# Minibinder variants against cardiac myosin-binding protein C

The target is a fibronectin type-III domain of human cardiac myosin-binding protein C.

Target sequence: EPTHLAVEDVSDTTVSLKWRPPERVGAGGLDGYSVEYCPEGCSEWVAALQGLTEHTSILVKDLPTGARLLFRVRAHNMAGPGAPVTTTEPVTVQEI

Starting binder: MEREKELSREVFERMEEVMKKNSDKYDGTLSFFRAFYRAAEENGNYRSFYRWLKRYFETNGDDLPPEVQEVIREFFREFEKLQ

Predicted starting complex, target first:
């Protein structure tokens, strides 16, 4: 799984995240990362991007102002998605 | 703001009504629709709810019940008149 998932910045409708690559990558290398979010207390996750990104950061746009969200990131390789890393505290989509 | 508020409340209430009738499949989806509508209501930012729902619908809309899809499309048409 990826490491050091952190919220870098928050605006009224955006959240910026960063992370680091997993310590181990299986045979065939890394295909990319998926990013999802879920409101606090909900169990269904919404994709933050279509498909995968090769980058270790993302700016998630068009979020509802005031929502309290958890985020998770998975690394993907030839064998499929790995285990996610999830933010430990909800992020409120609101600029301070 | 008053018309944006009315439209947003109406779309959520109609979605909730339809999805509760079919609810075992859609409980998770309804839960996050509720959370995001409530966030907009508490912050007075109904445009952010509209923008989020439009993005969500573009990628996931076909998975929703047809009646819900129709309700959401009407909401977009009416909300967009306020631009």
């Amino acid at each position: 799984e990826p490491t050091h998932l952190a919220v870098e910045d928050v605006s009224d409708t955006t959240v910026s995240l960063k992370w680091r690559p997993p310590e181990r990558v299986g045979a065939g290398g890394l295909d990319g990362y998926s990013v999802e979010y879920c409101p606090e207390g909900c169990s269904e996750w919404v994709a933050a991007l279509q498909g995968l990104t090769e980058h270790t950061s993302i700016l998630v746009k068009d979020l509802p102002t005031g929502a309290r969200l958890l985020f998770r990131v998975r690394a993907h390789n030839m064998a499929g998605p790995g285990a996610p890393v999830t933010t430990t505290e909800p992020v409120t989509v609101q600029e301070i | 703001m008053e018309r944006e508020k009315e439209l947003s409340r109406e779309v959520f209430e109609r979605m909730e009504e339809v999805m509760k009738k079919n609810s075992d499949k859609y409980d998770g989806t309804l839960s996050f629709f509720r959370a995001f509508y409530r966030a907009a209501e508490e912050n007075g930012n109904y445009r952010s709810f509209y923008r989020w729902l439009k993005r969500y619908f573009e990628t996931n809309g076909d998975d929703l019940p047809p009646e819900v899809q129709e309700v959401i499309r009407e909401f977009f048409r009416e909300f967009e008149k306020l631009q």

All structures and effects on binding here are computed, and none has been measured.

## F36N/N45T

The binder's F36, on helix 2, sits against target Y37, P39, P64, A67 and L69, while its loop residue N45 hydrogen-bonds to target T65. If tested, F36N/N45T should come out far behind the parent sequence, here the starting binder. The variant cannot be placed reliably on the target. A small polar amide probably suits this hydrophobic patch poorly, though N45T may contribute.

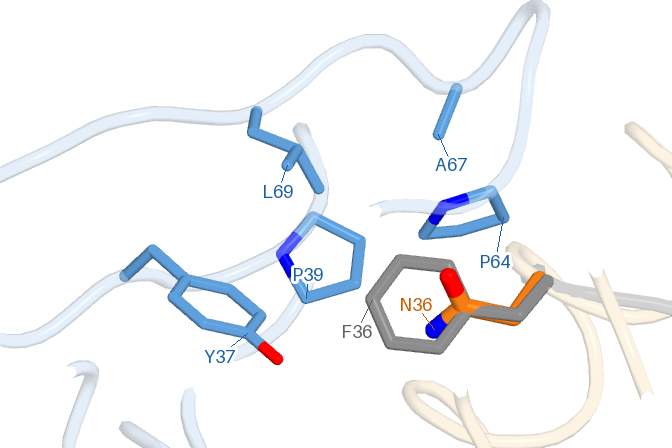
F36N by target Y37, P39, P64, A67 and L69, with the old side chain gray, the new one orange and target residues blue. Only one of the repeated predictions is pictured each time, with dashes for its possible hydrogen bonds; the text goes by what most predictions agree on, which may be fewer bonds.

## A35D/N45M

Binder A35, on helix 2, touches target P39, and N45 bonds to target T65. The A35D/N45M mutant should bind less avidly than the parent sequence. D35 still meets P39, but M45 touches T65 without a hydrogen bond. That loss could be responsible, as could a carboxylate beside proline.

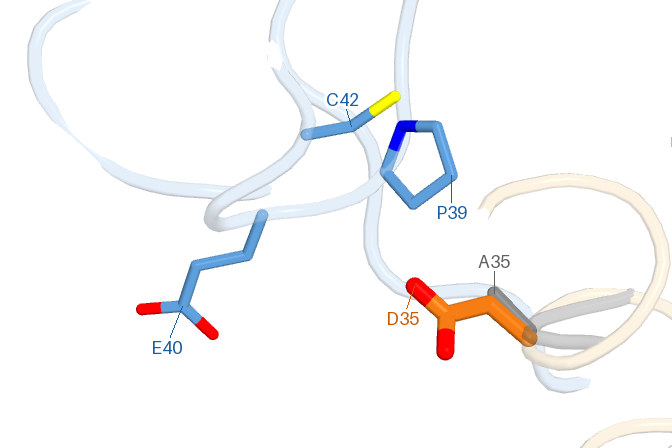
A35D with target P39, E40 and C42.

## F36M/N45H

Binder F36 covers the target's hydrophobic patch, and N45 bonds to target T65. The likely effect of F36M/N45H is that binding gets neither stronger nor weaker. M36 keeps Y37, P64 and L69, while binder F32 gains Y37, perhaps compensating for methionine's smaller coverage. H45 touches T65 without a hydrogen bond, so that bond looks dispensable.

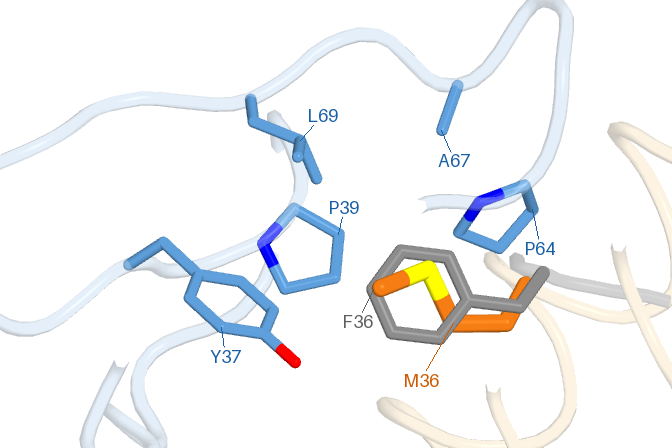
F36M with target Y37, P39, P64, A67 and L69.

## S31M/N43A

On binder helix 2, S31 grazes target C42, while N43 touches target T65 and hydrogen-bonds to Q94. For the binder carrying S31M/N43A, predicted association is on par with the parent sequence. M31 rests against C42, and A43 keeps T65 but loses Q94. Either both changes matter little or they cancel.

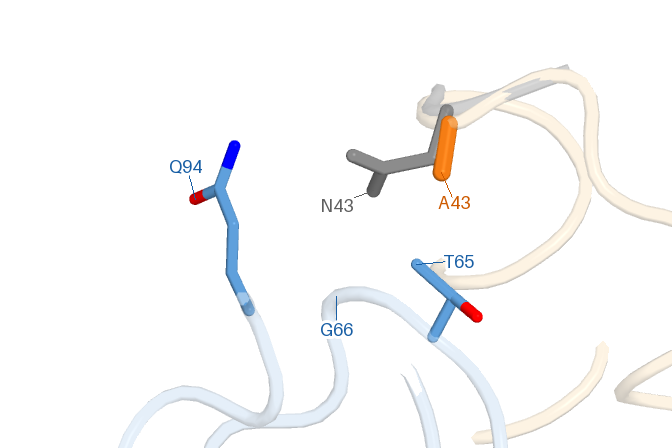
N43A with target T65, G66 and Q94.

## T29V/F36M

Binder T29, on helix 2, hydrogen-bonds to target E44, and F36 occupies the hydrophobic patch. In the T29V/F36M variant, the modelled hold on the target is essentially unchanged. V29 touches E44 without hydrogen bonds, M36 again covers less, and binder F32 gains target Y37 and C42. Methionine seems an adequate nonpolar substitute.

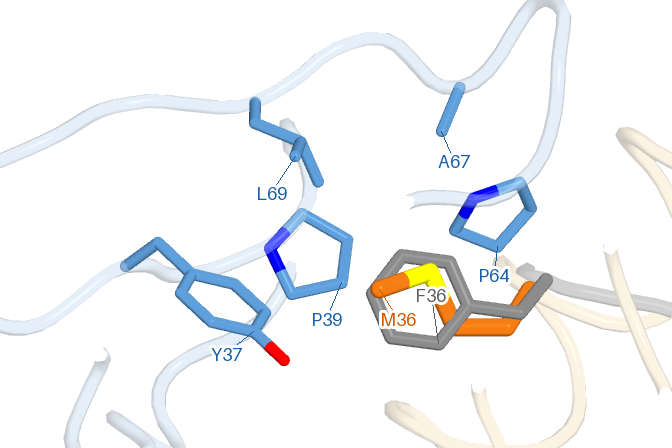
F36M with target Y37, P39, P64, A67 and L69.

## A39L/W52F

Binder A39, on helix 2, lies against target G66 and A67. W52, on helix 3, touches target P64 and hydrogen-bonds to Y37. When A39L/W52F is introduced, the predicted complex is much weaker. L39 keeps alanine's partners and F52 keeps P64, but the Y37 bond disappears, and binder F36 loses target A67. The missing indole NH and crowding by leucine are both plausible causes.

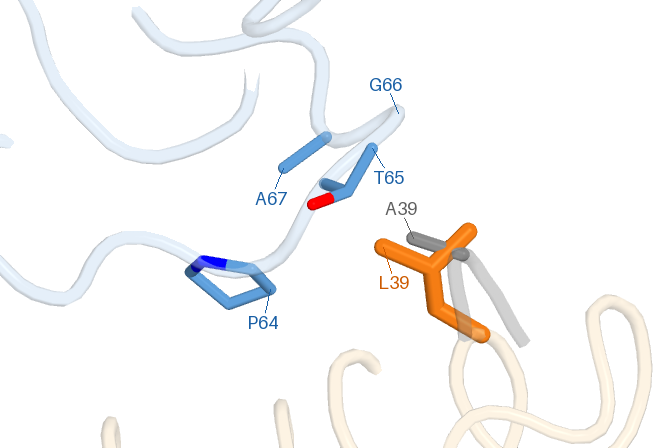
A39L with target P64, T65, G66 and A67.

## S48A/T59F

On binder helix 3, S48 touches target P64 and hydrogen-bonds to the T65 backbone, while T59 meets target Q50. If tested, S48A/T59F should come out behind the parent sequence. A48 only brushes the target, whereas F59 reaches both L49 and Q50. Losing the serine hydroxyl may outweigh that added contact, or phenylalanine may itself fit poorly.

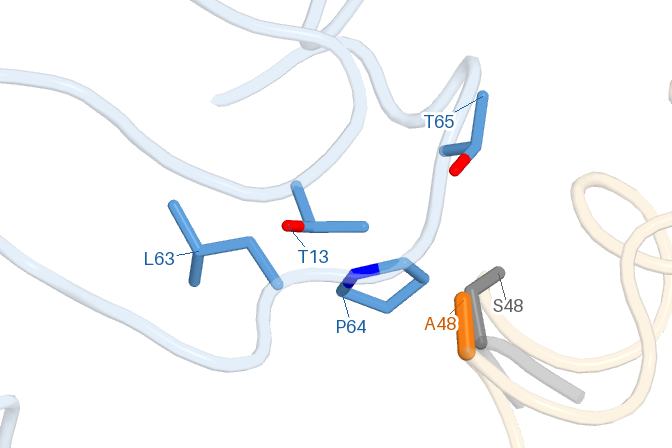
S48A with target T13, L63, P64 and T65.

## F36N/R51P

Binder F36 fills the hydrophobic patch, and R51, on helix 3, forms a salt bridge with target D62. The F36N/R51P mutant should bind far less avidly than the parent sequence. No dependable binding arrangement emerges. Asparagine again puts polarity on a nonpolar surface, and proline removes the charge and may distort the helix.

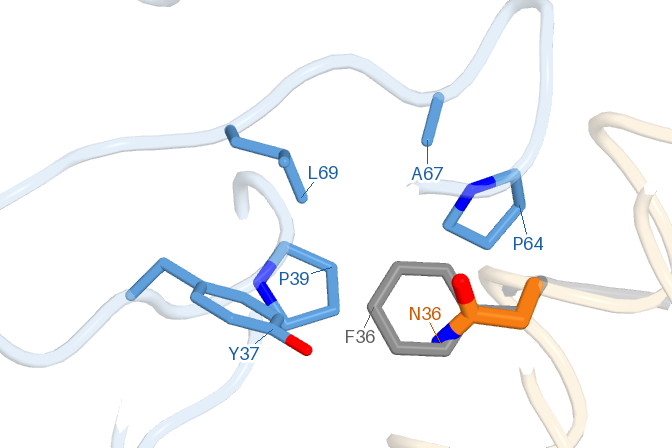
F36N, with the variant laid onto the earlier design's pose, by target Y37, P39, P64, A67 and L69.

## F36Y/W52F

Binder F36 and W52 both contact target Y37 and P64, with W52 hydrogen-bonding to Y37. The likely effect of F36Y/W52F is that binding gets much weaker. The variant's position on the target is uncertain. Tyrosine may force a hydroxyl into the hydrophobic patch, while F52 cannot supply tryptophan's hydrogen bond.

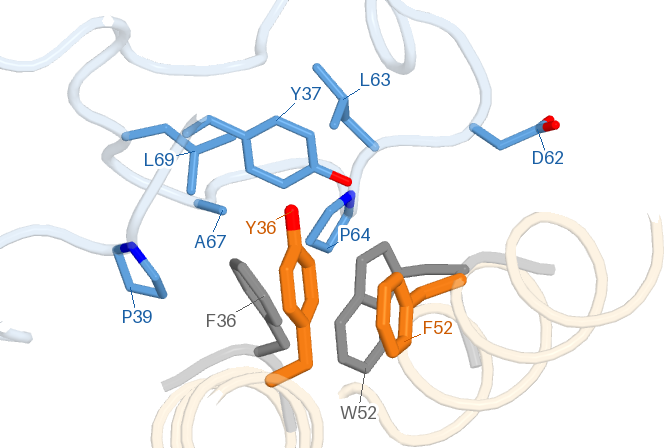
F36Y/W52F with target Y37, P39, D62, L63, P64, A67 and L69.

## F32V/N43A

Binder F32, on helix 2, lies across target P39, E44 and V46, and N43 contacts target T65 and Q94. For the binder carrying F32V/N43A, predicted association is favored over the parent sequence. V32 keeps P39 and E44, and A43 keeps only T65, so the contacts do not explain the gain. N43A was part of a neutral pair earlier, hinting that the smaller valine fits better, without isolating it. Both edits enter the parent sequence.

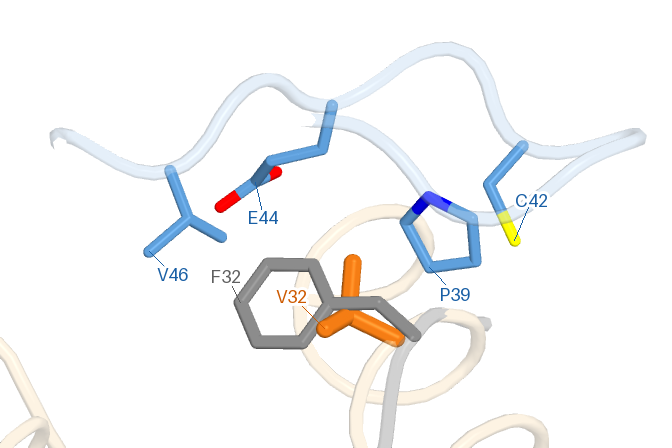
F32V with target P39, C42, E44 and V46.

## G28N/V32F

Binder G28, on helix 2, skims target E44, and V32 touches target P39 and E44. In the G28N/V32F variant, the modelled hold is weaker than the new parent's. N28 hydrogen-bonds to target S43 and touches E44. F32 regains target V46, but binder Y56 loses it. This fits a preference for valine at 32, although replacing glycine could also be costly.

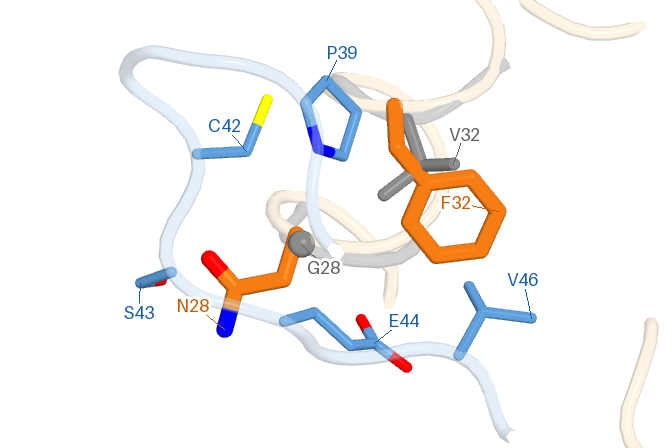
V32F and G28N with target P39, C42, S43, E44 and V46.

## F36Y/R51L

Binder F36 lies on the hydrophobic patch, and R51 pairs with target D62. When F36Y/R51L is introduced, the predicted complex is far weaker, with no trustworthy placement. Tyrosine at 36 has now accompanied large setbacks with different partners, casting suspicion on its hydroxyl, though leucine also removes a salt bridge.

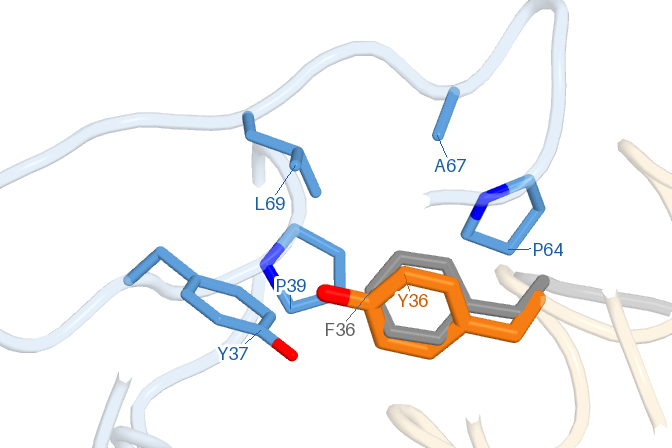
F36Y with target Y37, P39, P64, A67 and L69.

## A40E/R55H

Binder A40, on helix 2, lightly contacts target T65. R55, on helix 3, lies against target D62 and forms a salt bridge with it. If tested, A40E/R55H should come out far behind the parent sequence. E40 remains marginal, and H55 has no consistent target contact. Shorter, mostly neutral histidine probably cannot replace arginine, and the added glutamate may be unwelcome on this acidic target.

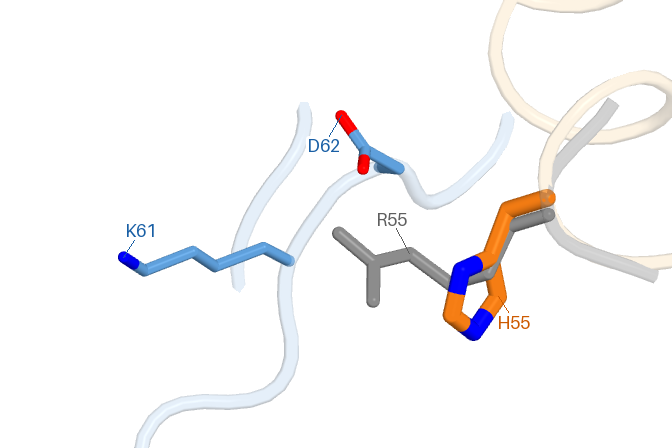
R55H with target K61 and D62.

## T29K/V71A

In the current parent sequence, binder T29 only grazes target E44, and V71, on helix 4, has no lasting target contact. The T29K/V71A mutant should bind more avidly than the parent sequence. K29 forms a salt bridge with E44, although binder R51 loses its bridge to target D62. The new charge pair is the likelier cause, but an indirect effect of A71, still off the interface, remains possible. Both edits are carried forward.

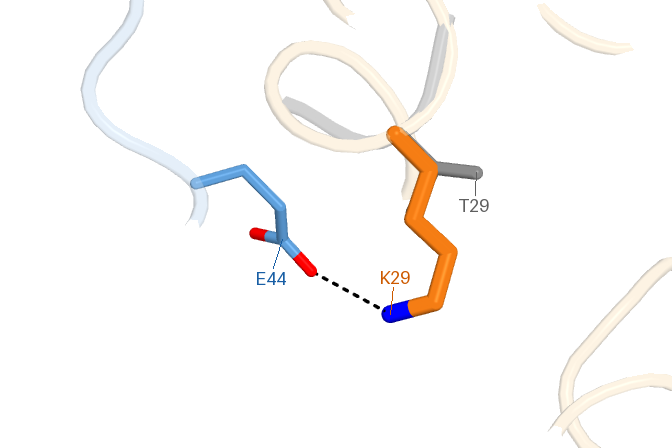
T29K with target E44.

## T59I/N60Q

On binder helix 3, T59 touches target Q50, and N60 makes no regular target contact. The likely effect of T59I/N60Q is that binding gets weaker. I59 trades Q50 for L49, and Q60 only brushes target V46 and A47. Binder R51 regains its bridge to D62 without rescuing the variant. Threonine may suit polar Q50 better than isoleucine does.

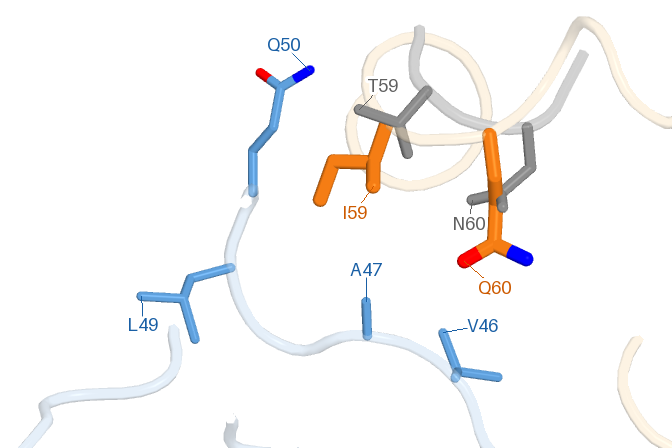
T59I/N60Q with target V46, A47, L49 and Q50.

## G28S/T59I

Binder G28 skims target E44, and T59 rests against target Q50. For the binder carrying G28S/T59I, predicted association is disfavored relative to the parent sequence. S28 gains a hydrogen bond to E44, but I59 only glances off target A47, L49 and Q50. Weaker contact at 59 may be responsible, though a cost of replacing glycine cannot be excluded.

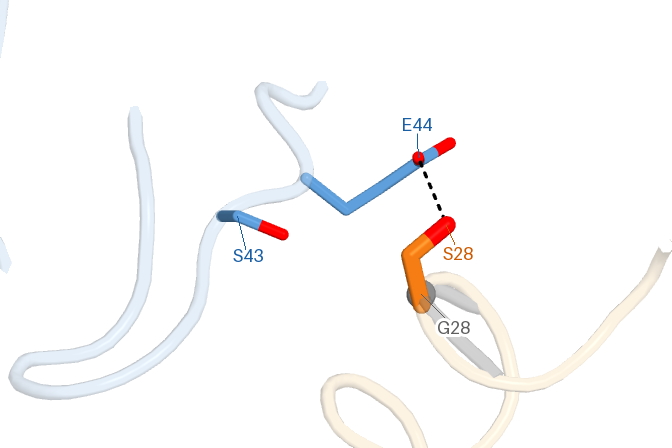
G28S with target S43 and E44.

## The final design

The best design carries T29K/F32V/N43A/V71A. It is predicted to bind far better than the starting binder, with a confidently modelled interface.

Final binder: MEREKELSREVFERMEEVMKKNSDKYDGKLSVFRAFYRAAEEAGNYRSFYRWLKRYFETNGDDLPPEVQEAIREFFREFEKLQ

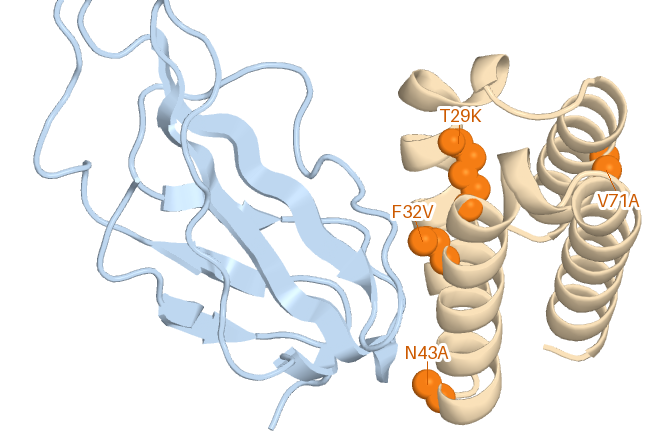
The whole final complex, with the target pale blue, the binder pale orange and side chains that differ from the start as orange spheres.

## What this target wants

Because the edits came in pairs, individual preferences are inferences. The predictions favor a nonpolar center, with binder F36 covering target Y37, P39, P64, A67 and L69. Methionine is tolerated there, whereas every variant with asparagine or tyrosine fares far worse. Nearby, they favor compact side chains: V32 and A35 against target P39, and A39 against target G66 and A67.

Around that center, they favor binder W52 hydrogen-bonding to target Y37, S48 bonding to the target's T65 backbone, and positive charges facing target acids, with K29 at E44 and R55 at D62. The hydrogen bonds from binder positions 43 and 45 and the R51 salt bridge appear less essential.

The predictions argue against phenylalanine at binder position 52, added acids at 35 or 40, proline within helix 3 and larger hydrophobic residues at 39 or 59. Variants that replace G28 also fall behind despite new hydrogen bonds, so extra contacts alone do not signal stronger predicted binding.